Designing a nanobody against a DUF6968 protein

The target is a DUF6968 domain-containing protein from Blastococcus saxobsidens: MTMVQQLGQVVAERRLEAVAADGTRTPVTVLIGAPVPDPAGGGDWFCPHRVDGLGEDSAGGAFGVDSLQALLLSVHALRLGLDQRAEEASVRLEWLGLPDTGLTVPPPFLGLRPRG

The starting nanobody, numbered sequentially along its chain: EVQLVESGGGLVQPGGSLRLSCAASGRTIRIAAMAWFRQAPGQEREFVAGIIISSGSTLYADSVRGRFTNSRDNSKNTLYLQMNSLRAEDTAVYYCAAAYSFEDNLFGSEEGYNYWGQGTLVTVSS

In silico complex, binder last:
Amino acid sequence: MTMVQQLGQVVAERRLEAVAADGTRTPVTVLIGAPVPDPAGGGDWFCPHRVDGLGEDSAGGAFGVDSLQALLLSVHALRLGLDQRAEEASVRLEWLGLPDTGLTVPPPFLGLRPRG
Amino acid sequence: EVQLVESGGGLVQPGGSLRLSCAASGRTIRIAAMAWFRQAPGQEREFVAGIIISSGSTLYADSVRGRFTNSRDNSKNTLYLQMNSLRAEDTAVYYCAAAYSFEDNLFGSEEGYNYWGQGTLVTVSS
Repeated sequence: MTMVQQLGQVVAERRLEAVAADGTRTPVTVLIGAPVPDPAGGGDWFCPHRVDGLGEDSAGGAFGVDSLQALLLSVHALRLGLDQRAEEASVRLEWLGLPDTGLTVPPPFLGLRPRG
Repeated sequence: EVQLVESGGGLVQPGGSLRLSCAASGRTIRIAAMAWFRQAPGQEREFVAGIIISSGSTLYADSVRGRFTNSRDNSKNTLYLQMNSLRAEDTAVYYCAAAYSFEDNLFGSEEGYNYWGQGTLVTVSS
């Protein structure tokens, strides 16, 4: 396991349910770790995250130019990863009974550098 | 902003080999993952191979496993795709992609990648 896969201090959690075609419901836990300075230096930040219970447990994260951007980009990556893994497992993800994980980050808030 | 430039495409006979390169330059955020995608005429762009930069972990599409090898030159920020035992169905435009984020299982769809090259054509034909 590389150091970028360590979750560190958990700062946020969301509990989802994976709903299979036969109606089986299984818990899925999403954890977000505190953004930390990139151990490799250079001034960037890394925000780790983890998903338990959707197939195999997984880890991921995102780099950003500051801690807030890393956090927002990590939430965005989380949503994409959840969508992909839900599709692969043929399940639907629900939060509070709704068919939406609530993890959408609108593109302007991702803080990506605009073209010149 | 990251810019990706592919090279190394061309015409090759079935059973042959070709090595693609992707040079990354410019940067506002550390790149977390890089991947190769390909698109044959009339088909959707598909994942071929990817690498998580921090760990060196690689993942391959089933259709290329055992024939293609992903590798990276750490000193040159360059991603390579060694393609061996090429088949006619490997004919496609090959795209390099990069992301500032990753999952252990790499993103298999284009939405997970933030930067794209212009593509390089590989034709496998007699």

All structures and outcomes here are model predictions, untested by experiment.

1. Problem: What does R27H+S101N+G108M do to the starting design? Solution: The model rates binding far less likely and finds no reliable pose. Originally, R27 in CDR1 forms a salt bridge with target D44, while in CDR3, S101 rests on target A62 and G108's backbone hydrogen-bonds to target Q84. Losing the charge or crowding either small position could be responsible.

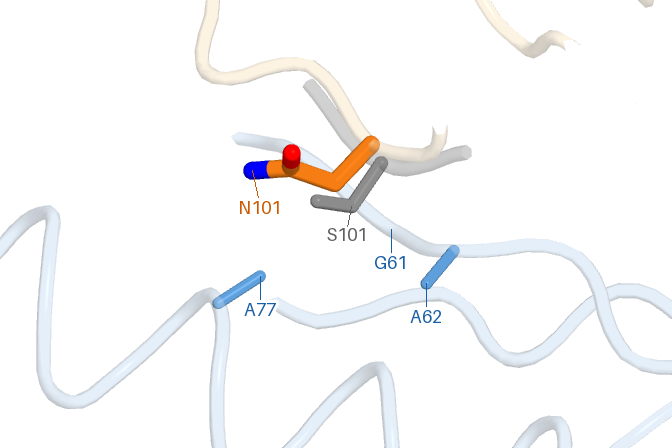
S101N near target G61, A62 and A77, with the old side chain gray, the new one orange and target residues blue. Here and below, any dashes link polar atoms that lie close in one sampled model; only those that persist from model to model count as bonds in the text.

2. Problem: How does I29S+S54R, in CDR1 and CDR2, fare? Solution: Predicted binding becomes more likely, making this the current lead. S29 trades isoleucine's contact with target F63 for a hydrogen bond to target D44. Position 54 leaves target V4, and its arginine lies against F63 and pairs with target D38. Binder R30 shifts its salt bridge from D38 to D44, so each aspartate plausibly benefits from having its own arginine.

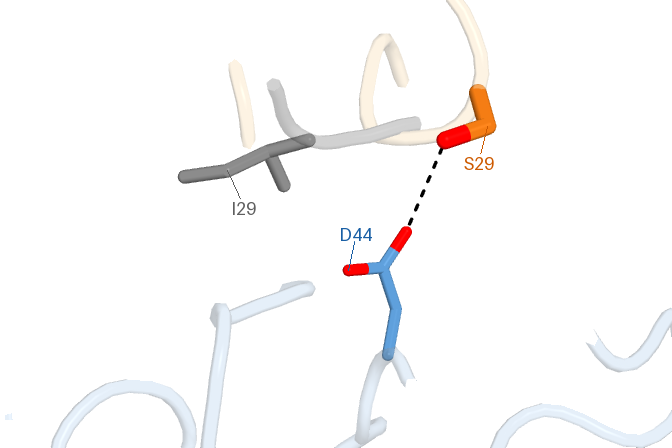
I29S beside target D44, with the old binder laid onto the new pose.

3. Problem: What happens with R30S+F102Y+D104I? Solution: Binding is much less likely, by the model, and no convincing pose emerges. Serine cannot replace R30's salt bridge. In CDR3, tyrosine adds a hydroxyl where F102 fits against target F46, G60 and G61, and isoleucine removes a polar side chain that hydrogen-bonds to target A59's backbone.

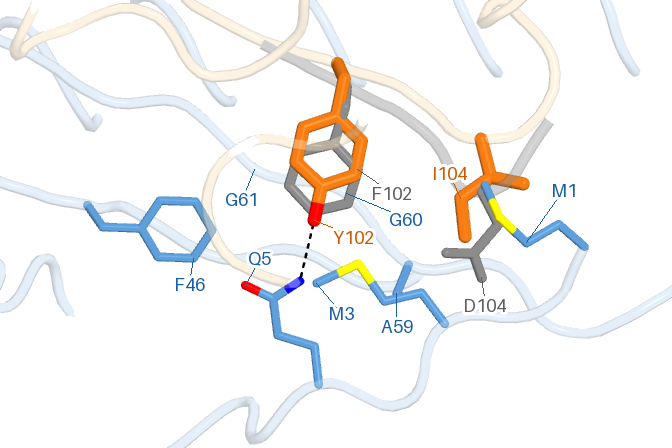
F102Y+D104I with target F46, A59, G60 and G61.

4. Problem: Where does S55P+F107M leave the design? Solution: Its predicted chance of binding falls sharply, with no dependable pose. In the current lead, S55 only grazes target T2, while F107 sits on helix residues A77 and L80 of the target. Proline may distort CDR2, or flexible methionine may fill the ring's place poorly.

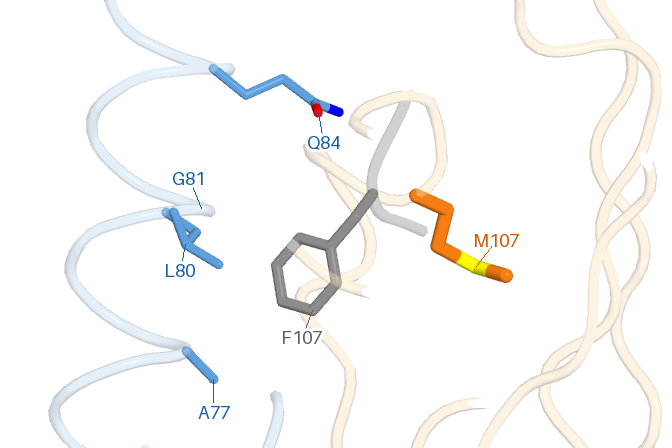
F107M near target A77, L80, G81 and Q84, laid onto the earlier design's pose.

5. Problem: What about Y100E+S101P+D104S, all in CDR3? Solution: The model cannot place this variant reliably and considers it far less likely to bind. Y100 normally touches target L73 and L112, a greasy surface ill suited to glutamate. Its backbone also bonds to target F63, an arrangement that proline next door could disturb.

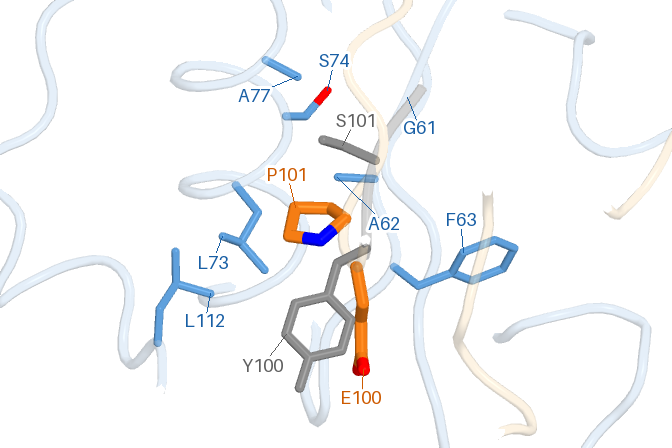
Y100E+S101P near target A62, F63, L73 and L112, laid onto the earlier design's pose.

6. Problem: How does the model judge S55D+E103M+D104F? Solution: Binding looks far less likely, and the pose is unresolved. Two CDR3 side chains lose their ability to hydrogen-bond: E103 to target H49, and D104 to target A59's backbone. That seems a likelier cause than the mutation at peripheral S55, though the three are not separated.

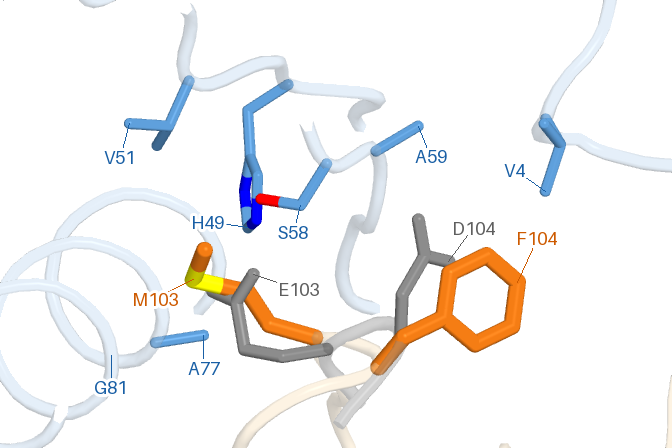
E103M+D104F with target H49, S58, A59 and G81.

7. Problem: What comes of D104T+L106I+G112A in CDR3? Solution: This variant is more likely to bind, by the model, and becomes the current lead. T104 keeps aspartate's bonds to target A59 and adds a backbone bond to target R85. Position 106 swaps a backbone bond to target Q84 for packing along target G81, Q84 and R85, which may suit branched isoleucine. Binder A112, like the glycine before it, only brushes target L80.

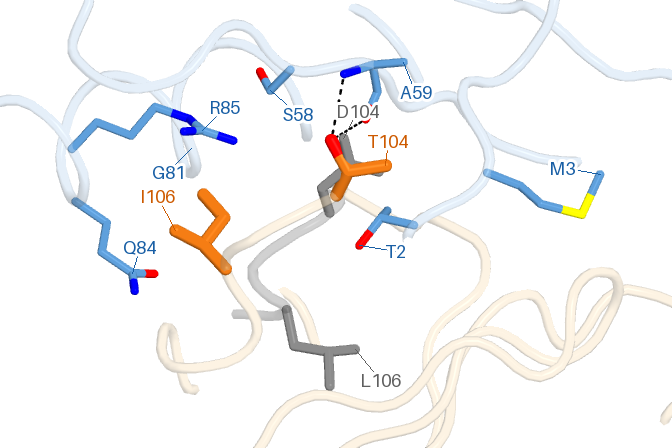
D104T+L106I with target A59, G81, Q84 and R85.

8. Problem: What is the effect of A32I+F107Y+S109L? Solution: The modelled likelihood of binding drops. The pose shifts, and I32 in CDR1 barely reaches target F63, which alanine sat against. Y107 holds no steady contact, although F107 only skims target Q84 in the current lead. L109 replaces a backbone bond to Q84 with packing on Q84 and target L80. Binder S29 and R30 lose their bonds to target D44, perhaps because the bulkier residues displace the loops.

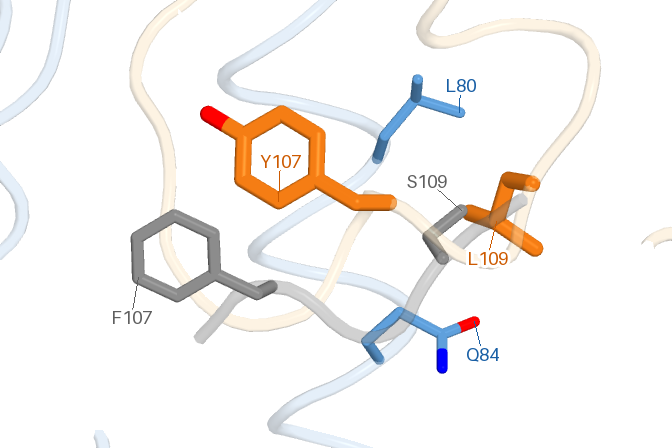
S109L+F107Y beside target L80 and Q84.

9. Problem: How does F102L+I106P turn out? Solution: It is predicted to be much less likely to bind, with no trustworthy pose. F102 contacts target F46 and the glycines G60 and G61, whose exposed backbone probably suits a flat ring better than leucine. Proline could also bend CDR3 where I106 meets the target helix.

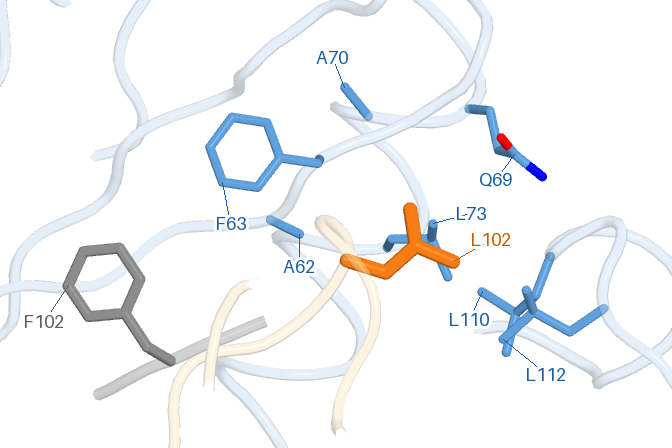
F102L with target A62, F63, L73 and L112, laid onto the earlier design's pose.

10. Problem: What follows from R30Y+R54I+S57N? Solution: The model puts binding far lower in likelihood and settles on no pose. Both arginines that pair with target D38 and D44 are gone, which probably matters more than changing binder S57, a CDR2 residue with no steady contact.

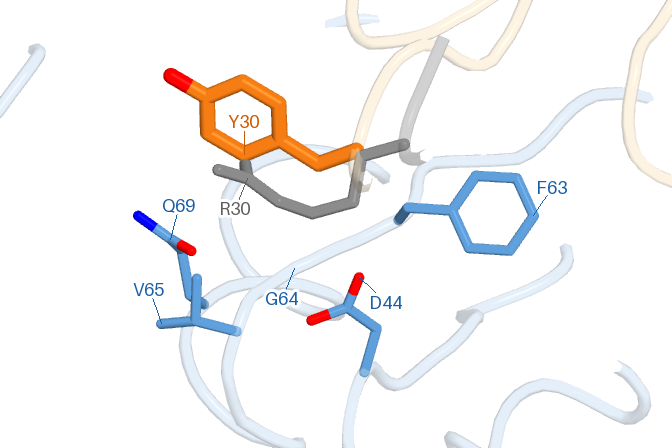
R30Y near target D44, F63, G64 and V65.

11. Problem: What does S109T+A112I do in CDR3? Solution: It makes binding less likely, by the model. T109 hydrogen-bonds to target Q84, as serine did through its backbone, and binder I112 now presses on target L80. Binder Y100 also regains contact with target L73. These contacts do not explain the decline.

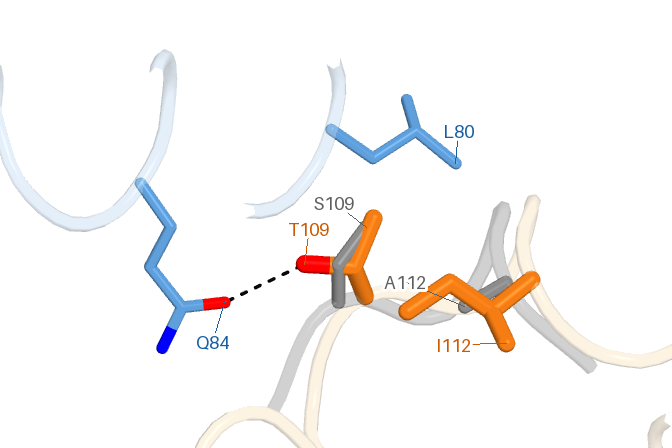
S109T+A112I beside target L80 and Q84.

12. Problem: And Y100I+F102S? Solution: Binding becomes far less likely in the prediction, which offers no reliable pose. Both rings on this stretch of CDR3 disappear. Backbone bonds to target F63 and G61 remain chemically possible, so the rings may be what holds the loop in position to make them.

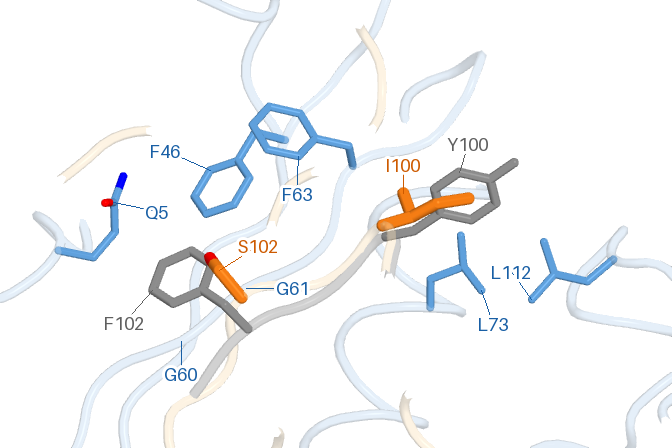
F102S+Y100I near target F46, G60, G61, F63 and L112, laid onto the earlier design's pose.

13. Problem: How does I53W+G108E+N114L compare? Solution: The model finds it more likely to bind, so it takes over as the current lead. In CDR3, L114 packs on target L112, a hydrophobic partner that asparagine hardly reached. E108 goes from skimming target Q84 to packing and backbone bonding there, despite the like charge of target E88 nearby. Binder F107 returns to target A77, while position 53 in CDR2 still makes no steady contact. The gain plausibly comes from CDR3, but no mutation is tested alone.

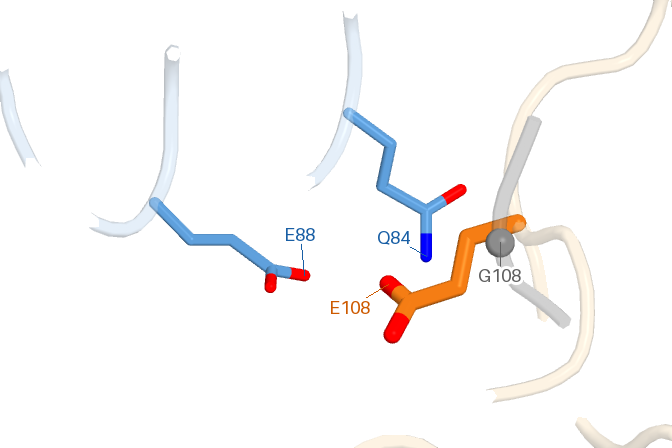
G108E beside target Q84 and E88.

14. Problem: What results from F107D+E111M? Solution: The predicted odds of binding fall steeply. F107 covers target A77, L80 and G81, whereas aspartate barely meets this largely nonpolar patch. M111 gives up glutamate's salt bridge with target R79 and most of its contact with L80. Both mutations appear to mismatch the helix's chemistry.

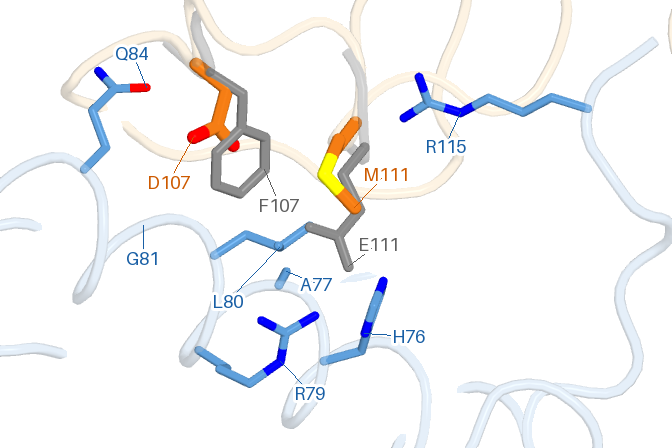
F107D+E111M with target A77, R79, L80, G81 and Q84.

15. Problem: Where does F107Y+E108G+E111S land? Solution: By the model, it is less likely to bind than the current lead. Y107 hydrogen-bonds to target A77's backbone but no longer packs on A77 or target L80. G108 keeps the backbone bond to target Q84 without the packing, and S111 cannot pair with target R79. A new salt bridge from binder E103 to target R85 apparently does not compensate.

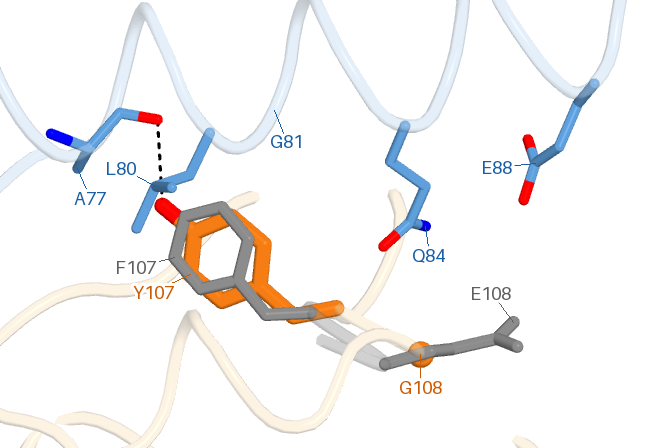
F107Y+E108G with target A77, L80, G81, Q84 and E88.

16. Problem: What does F102Y+T104F+L114V bring? Solution: Modelled binding is far less likely. The pose shifts: Y102 moves to target A77 and loses the backbone bond to target G61. F104 takes the vacated spot on target F46 and G60, abandoning threonine's bonds to target A59. V114 still touches target L112, so the loop's slip along the target strand is the likelier cause.

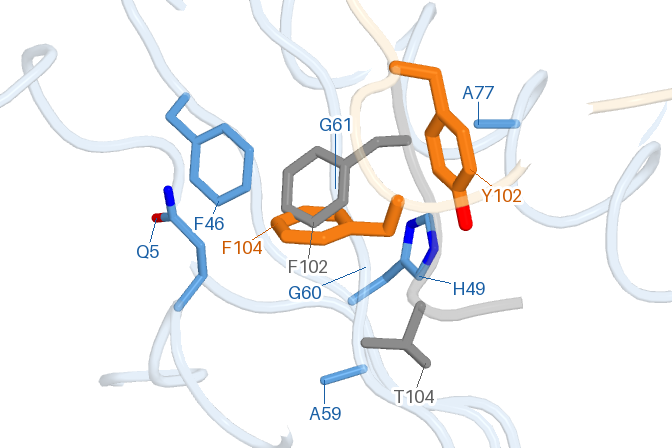
F102Y+T104F with target F46, A59, G60, G61 and A77.

The best design comes from round 13 and carries I29S+I53W+S54R+D104T+L106I+G108E+G112A+N114L. The model is confident in its interface and rates it far more likely to bind than the start.

Its sequence is: EVQLVESGGGLVQPGGSLRLSCAASGRTSRIAAMAWFRQAPGQEREFVAGIIWRSGSTLYADSVRGRFTNSRDNSKNTLYLQMNSLRAEDTAVYYCAAAYSFETNIFESEEAYLYWGQGTLVTVSS

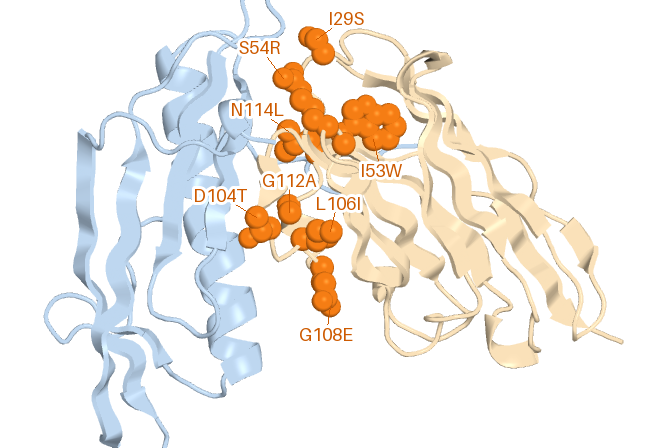
The final complex, with the target pale blue, the binder pale orange and side chains that differ from the start as orange spheres.

What does this target want? Mutations always come in groups here, so single-position preferences are inferences. The predictions favor a CDR3 that runs along target A59 to F63, bonded backbone to backbone at binder positions 100, 102 and 104. They favor tyrosine at 100, phenylalanine at 102, small serine between them, glutamate at 103 for target H49, and threonine or aspartate at 104.

On the target helix, they favor binder F107 over A77, L80 and G81, binder E111 opposite R79, and binder I106 and E108 near Q84. Binder L114 offers a hydrophobic partner for target L112. In the other loops, binder R30 and R54 pair with target D44 and D38, supported by S29 and a small A32.

The predictions argue against removing those salt bridges, replacing the rings at 100, 102 or 107, putting large hydrophobic residues at 104, or introducing prolines into the contact loops. Extra bulk at binder 109 and 112 also scores no gain, even when it adds contacts.